The target was the DprA winged helix domain-containing protein from Eubacteriales.

Target sequence: MDEELFRHLVFLEKDSGIDMEEFIKLGYFIRCNDTVYRTEKLEEELKEFIEVKKESLFAAIKELGSAKDINKVMELAGIQQFITFSILADELVREGRIVKDKENICLLK

Starting nanobody, numbered sequentially along the chain: QVQLQESGGGLVQAGGSLRLSCAASGFTLPSNIVGWYRQAPGKEREFVAWIVGVWYLKYADSVKGRFTISRDNAKNTVYLQMNSLKPEDTAVYYCARRSYFSRDRNRYWGQGTQVTVSS

Folding the sequences together gives this model.
Amino acid sequence: MDEELFRHLVFLEKDSGIDMEEFIKLGYFIRCNDTVYRTEKLEEELKEFIEVKKESLFAAIKELGSAKDINKVMELAGIQQFITFSILADELVREGRIVKDKENICLLK
Amino acid sequence: QVQLQESGGGLVQAGGSLRLSCAASGFTLPSNIVGWYRQAPGKEREFVAWIVGVWYLKYADSVKGRFTISRDNAKNTVYLQMNSLKPEDTAVYYCARRSYFSRDRNRYWGQGTQVTVSS
Repeated sequence: MDEELFRHLVFLEKDSGIDMEEFIKLGYFIRCNDTVYRTEKLEEELKEFIEVKKESLFAAIKELGSAKDINKVMELAGIQQFITFSILADELVREGRIVKDKENICLLK
Repeated sequence: QVQLQESGGGLVQAGGSLRLSCAASGFTLPSNIVGWYRQAPGKEREFVAWIVGVWYLKYADSVKGRFTISRDNAKNTVYLQMNSLKPEDTAVYYCARRSYFSRDRNRYWGQGTQVTVSS
């Protein structure tokens, strides 16, 4: 799962422009009559993507000591899209590992 | 139990300002997509603003530069600061929540708060 696919799966709305038939072929969704259901494959791959990339982000923040330059953090973590960064950072906030201080990131550990 | 409670609506003159609040309970704001939608009489509910994660903000074109969404994790509250209000902004404003990796993926809505902008 790459960042572009991750972004599409996070923003899955009727107006999102997502190619549902491609995602059904990949096994992320199952169509039953007129209803589309999420699969266990989708659930597991989303969880794995977030867990792996979150640790890469945390390692990048630790390398820099704190993150005043978000673009530098993203580059070091191998994260190309700001929305991916924002979601992964939010996981680190939920876990109490970082905090947002105005527009900066501060380590809590 | 997930709950969202909107407040801060009311009657205001065109060009005025209002600040809406969405108090969340039954979940914490991190790891959730929380945002604002609105529905004018006789129209479909439309997107206004999202806050996704900590830093990602998205606005409808019709409100860019006038509305600001923000989040206070300590108060478990999301805000919508609405400036330069126009009569076209008159609607019931709803707060909405969706988790992007929890098993509970239902979109939850508040009861709504009425905003009326008079000319």

All structures and outcomes here were computed, and none was checked by experiment.

The first round put arginine in place of the binder's Ser31, a CDR1 residue that hydrogen-bonded to target Asp90, Glu91 and Arg94. The variant scored level with the parent sequence and was set aside. Arg31 formed a salt bridge with Glu91, but lost hydrogen bonds and the nearby positive charge of Arg94 probably offset it.

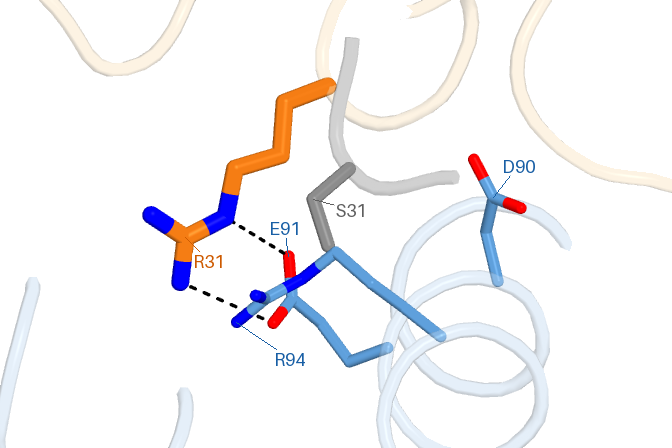
Arginine (orange) in place of Ser31 (gray), with target Asp90, Glu91 and Arg94 in blue. Dashes in these pictures mark polar contacts in a single prediction; the discussion ignores those that don't recur across predictions.

Next came lysine in place of Pro30, which rested against target Arg94. This was predicted to bind worse. No reliable pose emerged, though a positive side chain would plausibly be unwelcome beside that arginine.

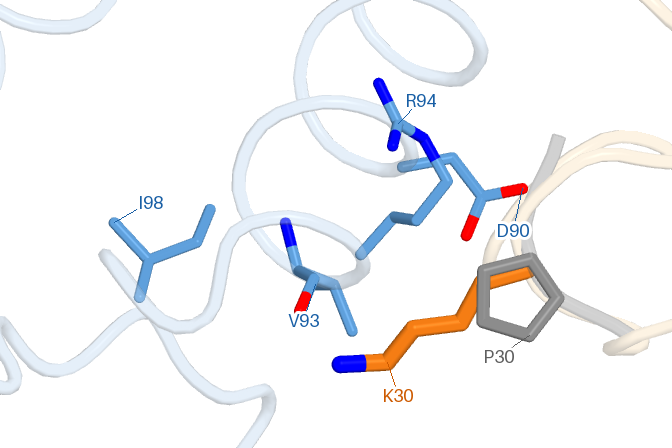
Lysine in place of Pro30, overlaid on the parent pose near target Val93 and Arg94.

Round three combined asparagine in place of Tyr56 in CDR2 with leucine in place of Tyr100 in CDR3. On the target, the first tyrosine touched Phe11, Ile83 and Ser86, and the second Val10 and Ile87. The pair underperformed in silico. The complex could not be modelled with confidence, and although lost hydrophobic surface may have mattered, neither substitution could be blamed alone.

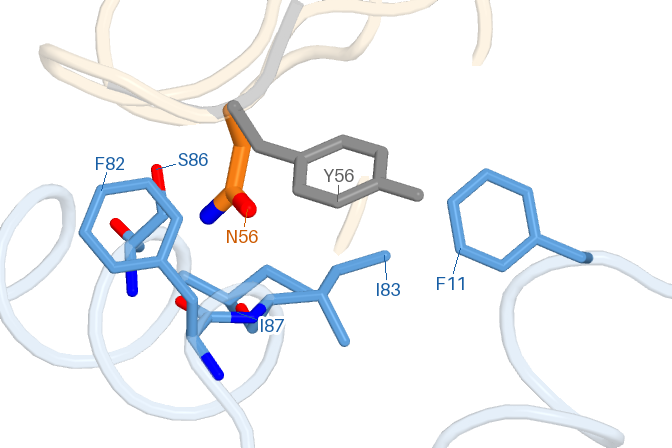
Asparagine in place of Tyr56, overlaid on the parent pose near target Phe11, Ile83 and Ser86.

Phenylalanine was then tried in place of Pro30, the neighbor of target Arg94. The calculation favored it, and it entered the parent sequence. The ring spread across target Asp90, Val93 and Arg94, while binder Ile33 and Trp55 gained packing. The added burial apparently outweighed hydrogen bonds lost by binder Ser31 and Val52.

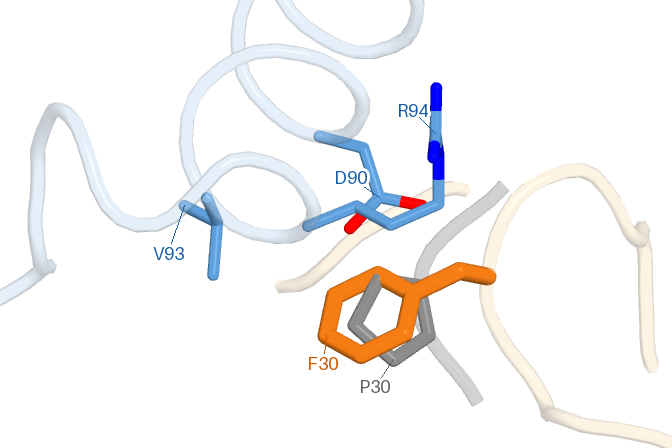
Phenylalanine in place of Pro30, with target Asp90, Val93 and Arg94.

Round five placed two substitutions in CDR3: isoleucine in place of Arg98 and aspartate in place of Arg103. Arg98 had paired with target Glu13 and hydrogen-bonded to the target backbone at Val10 and Leu12, whereas Arg103 only grazed target Arg38. The variant scored below the parent sequence. Ile98 scarcely reached Glu13, and Asp103 stayed marginal to Arg38. Losing the polar network of Arg98 seemed the likelier cause, though it was not tested separately.

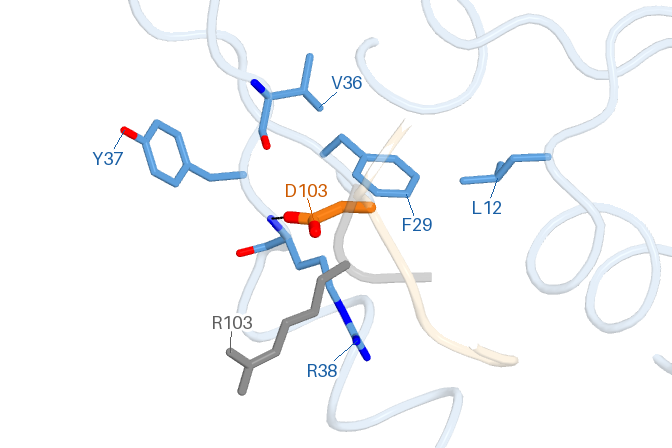
Aspartate in place of Arg103, with target Leu12, Val36 and Arg38.

Alanine in place of Tyr100 removed a ring that lay against target Ile87. Predicted binding worsened. The methyl group made only glancing contact with target Val10 and the nanobody shifted, suggesting that this hydrophobic patch needed a larger side chain to seat the loop.

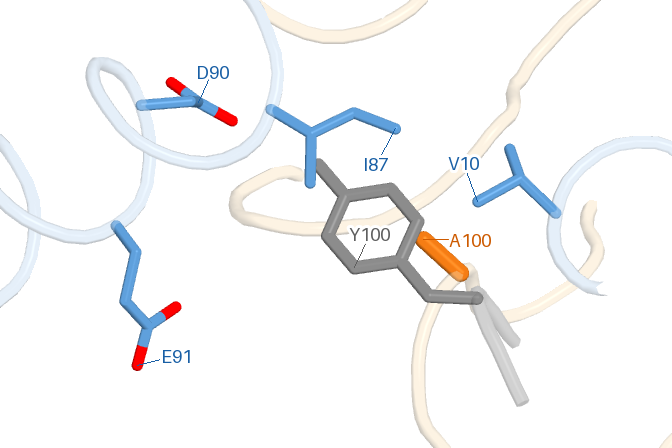
Alanine in place of Tyr100, with target Val10 and Ile87.

In CDR2, tyrosine went in place of Trp55, which sat among target Phe82, Phe85, Ser86, Ala89, Val93 and Lys100. The calculation disfavored the substitution. Tyr55 reached target Ile70 and Ile105 and hydrogen-bonded to the Glu103 backbone, but left Ala89 and Val93, and binder Val54 lost its bond to Lys100. The broader indole probably covered this helix face better.

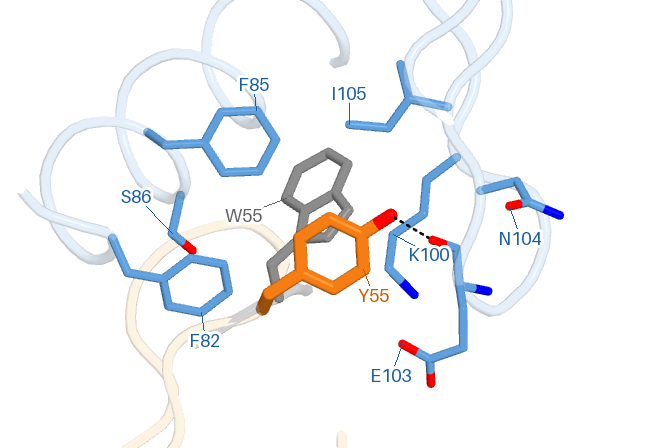
Tyrosine in place of Trp55, with target Phe82, Phe85, Lys100 and Glu103.

Round eight put aspartate in place of Ser102, a CDR3 residue just within reach of target Arg38. Predicted binding was essentially unchanged, so serine stayed. Asp102 did form a salt bridge with Arg38, which perhaps only repaid the cost of stripping water from the charges.

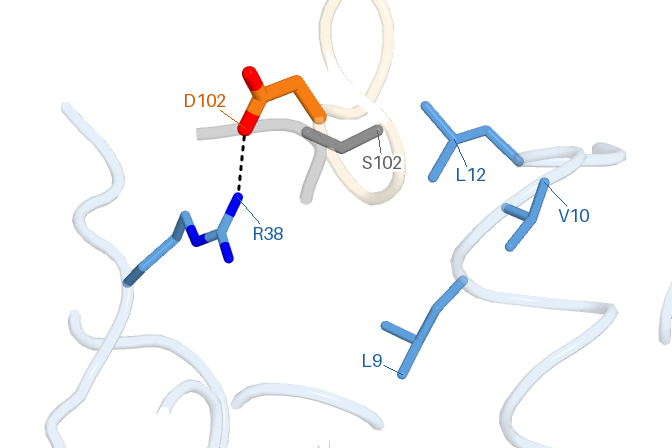
Aspartate in place of Ser102, with target Leu12 and Arg38.

Lysine in place of Phe30 was then paired with tryptophan in place of Phe101. Phe30 covered target Asp90, Val93 and Arg94, while Phe101, in CDR3, leaned on target Leu46 and Ile50. This variant scored far below the parent sequence and yielded no trustworthy pose. The earlier result with lysine made position 30 a suspect, but crowding by tryptophan could also have contributed.

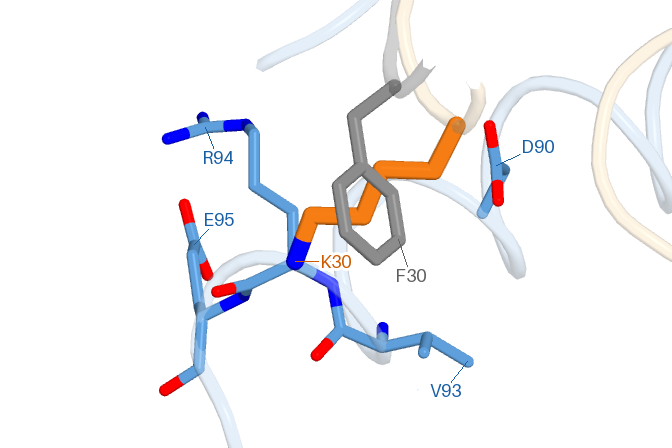
Lysine in place of Phe30, overlaid on the parent pose near target Asp90, Val93 and Arg94.

Round ten set serine in place of Phe30, over the same target patch. It was predicted to bind far worse, with no dependable placement of the binder. Since serine is uncharged, repulsion could not be the whole story here, and the position appeared to need nonpolar surface.

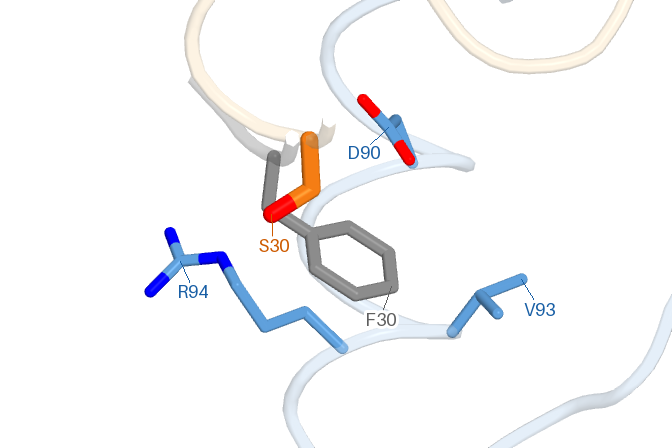
Serine in place of Phe30, with target Asp90, Val93 and Arg94.

Histidine followed in place of Gly53, a CDR2 residue that brushed target Asp90. The calculation strongly disfavored it. There was no credible pose to inspect, but the loop may have lacked room for a side chain or required backbone angles that suit glycine.

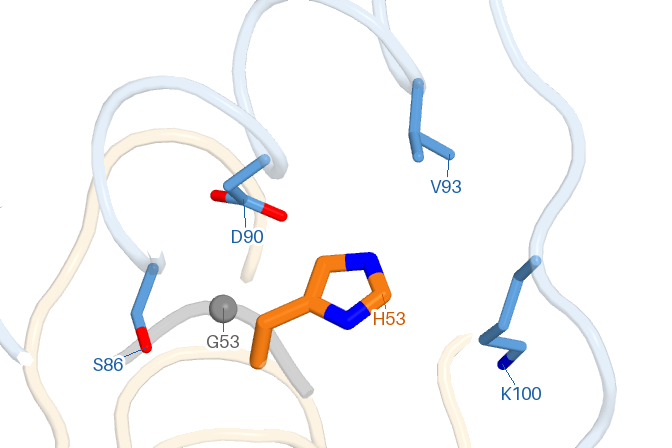
Histidine in place of Gly53, with target Ser86, Asp90 and Val93.

Round twelve tested leucine in place of Tyr56, which now lay against target Phe82 and Ile83 and bonded through its backbone to target Ser86. The variant underperformed in silico. Leu56 kept both packing partners but lost the hydrogen bond, and a flat ring may simply have fitted this surface better than a branched chain.

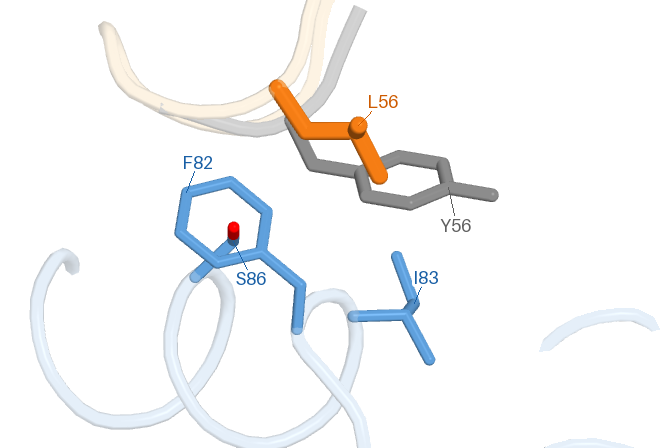
Leucine in place of Tyr56, with target Phe82, Ile83 and Ser86.

Serine in place of Trp50 removed a CDR2 ring that touched target Phe11. This outperformed the parent sequence in silico and was carried forward. Ser50 made no lasting target contact, but binder Phe101 picked up target Ile87 and Glu91. Removing bulk may have let CDR3 settle, although the local contacts did not explain the gain.

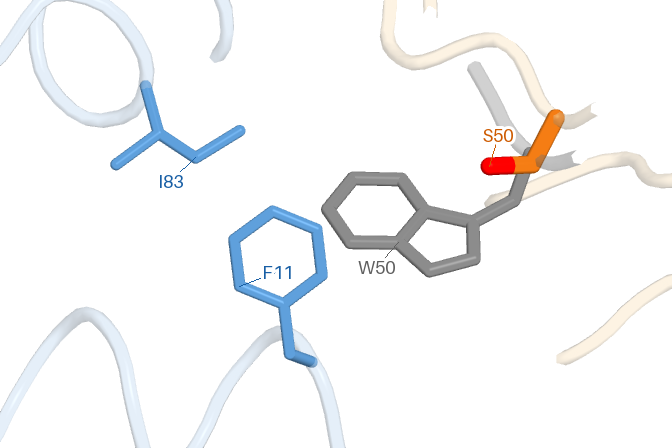
Serine in place of Trp50, with target Phe11 and Ile83.

Round fourteen returned to arginine in place of Ser31, which by now hydrogen-bonded only to target Glu91. This time it scored above the parent sequence and was kept. As before, Arg31 lay along Glu91 and formed a salt bridge, close to target Arg94. With Phe30 and Ser50 in the binder, Ser31 had fewer bonds to give up, which probably tipped the balance.

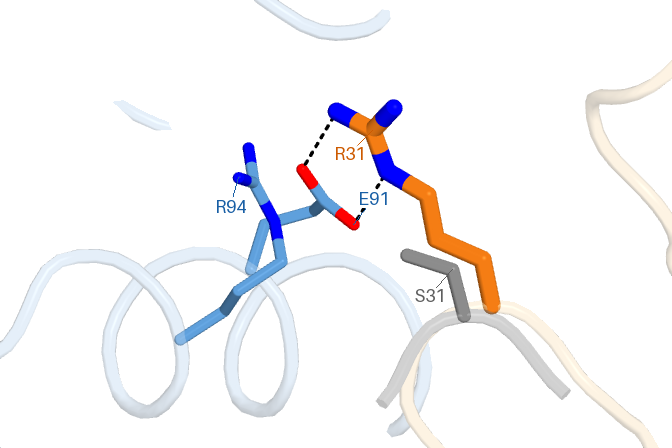
Arginine in place of Ser31, with target Glu91 and Arg94.

Lysine in place of Arg31 then altered the side chain paired with target Glu91. Predicted binding fell sharply. Lys31 lost both the salt bridge and the packing, yet remained near target Arg94. Positive charge alone seemed insufficient without the reach and flat guanidinium group of arginine.

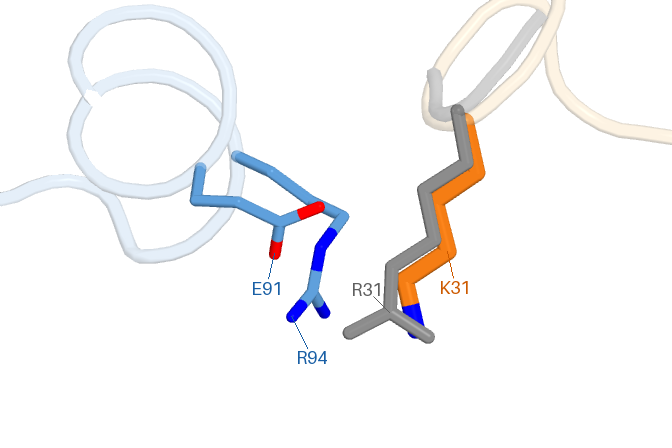
Lysine in place of Arg31, with target Glu91 and Arg94.

In CDR3, valine went in place of Arg105, which bonded to the backbone of target Leu9, touched Leu12 and sat near the like charge of Arg38. The calculation showed no real preference, and the parent sequence stood. Val105 nestled against target Leu12, Val36 and Arg38, and the backbones of binder Ser99 and Arg103 bonded to Arg38. Losing the Leu9 bond and some packing by binder Phe101 may have cancelled those gains.

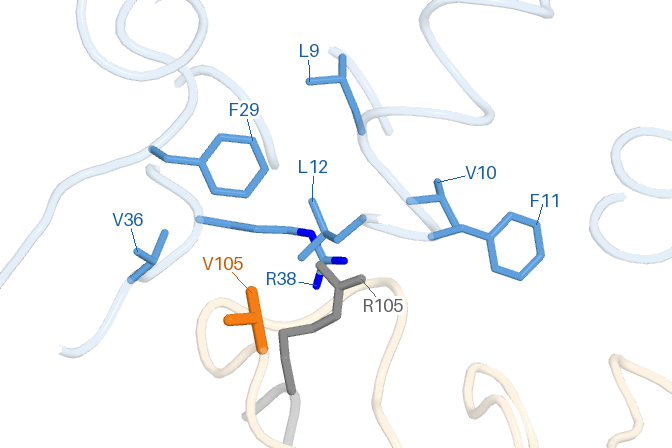
Valine in place of Arg105, with target Leu9, Leu12, Val36 and Arg38.

Round seventeen combined leucine in place of Tyr100, which contacted target Val10 and Ile87, with tyrosine in place of Arg105, beside target Leu9, Leu12 and Arg38. The pair was predicted to bind better, and both were kept. Leu100 met target Val10 and Phe11. Tyr105 bonded to the Leu12 backbone and lay among target Lys14, Met20, Phe29, Val36, Tyr37 and Arg38, while the CDR3 backbone gained hydrogen bonds to Arg38. Broader packing and reduced repulsion plausibly helped, but neither substitution could be credited alone.

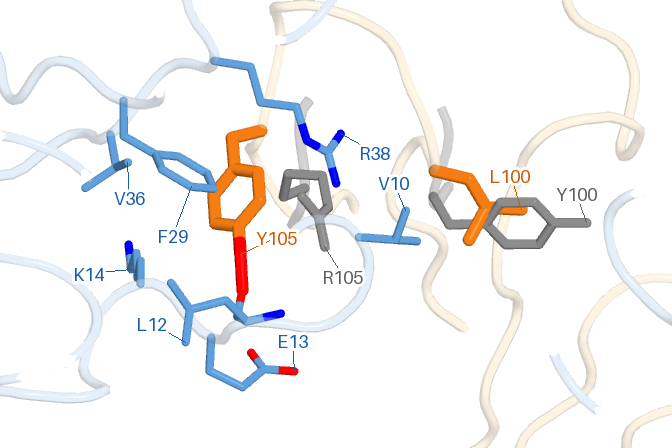
Leucine in place of Tyr100 and tyrosine in place of Arg105, with target Val10, Leu12, Phe29 and Arg38.

That variant ranked highest in the series and was predicted to bind far better than the start, with a confidently modelled interface. It carried Phe30, Arg31, Ser50, Leu100 and Tyr105.

Final sequence: QVQLQESGGGLVQAGGSLRLSCAASGFTLFRNIVGWYRQAPGKEREFVASIVGVWYLKYADSVKGRFTISRDNAKNTVYLQMNSLKPEDTAVYYCARRSLFSRDYNRYWGQGTQVTVSS

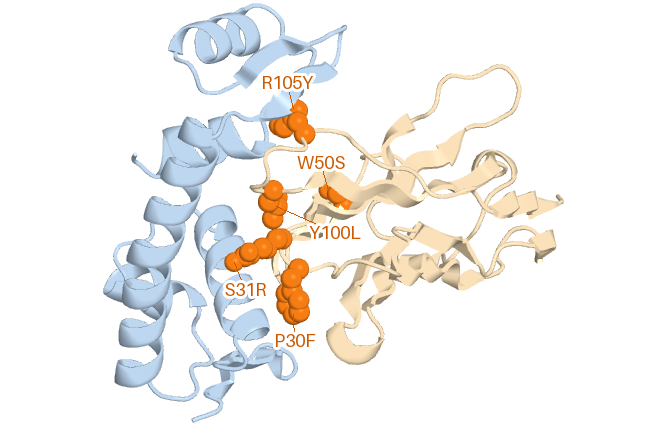
The final complex, with the target pale blue, the binder pale orange and side chains differing from the start as orange spheres.

Overall, the predictions favored a binder that covered the target's helical surface from Phe82 to Arg94 with aromatic rings, supplied by Phe30, Trp55 and Tyr56. Around these, binder arginines met target acids: Arg31 with Glu91, framework Arg71 with Asp90, and Arg98 and Arg107 with Glu13, although positions 71 and 107 were never varied. In CDR3, the favored arrangement had substantial hydrophobic side chains at 100 and 101, backbone hydrogen bonds to target Arg38 and, together with Leu100, a tyrosine at 105 against the target's strands. Small residues were preferred at binder positions 50 and 53. The choices to avoid, by the same calculations, were lysine or serine at 30, lysine at 31, histidine at 53, smaller side chains at 55 and 56, alanine at 100 and probably the loss of Arg98.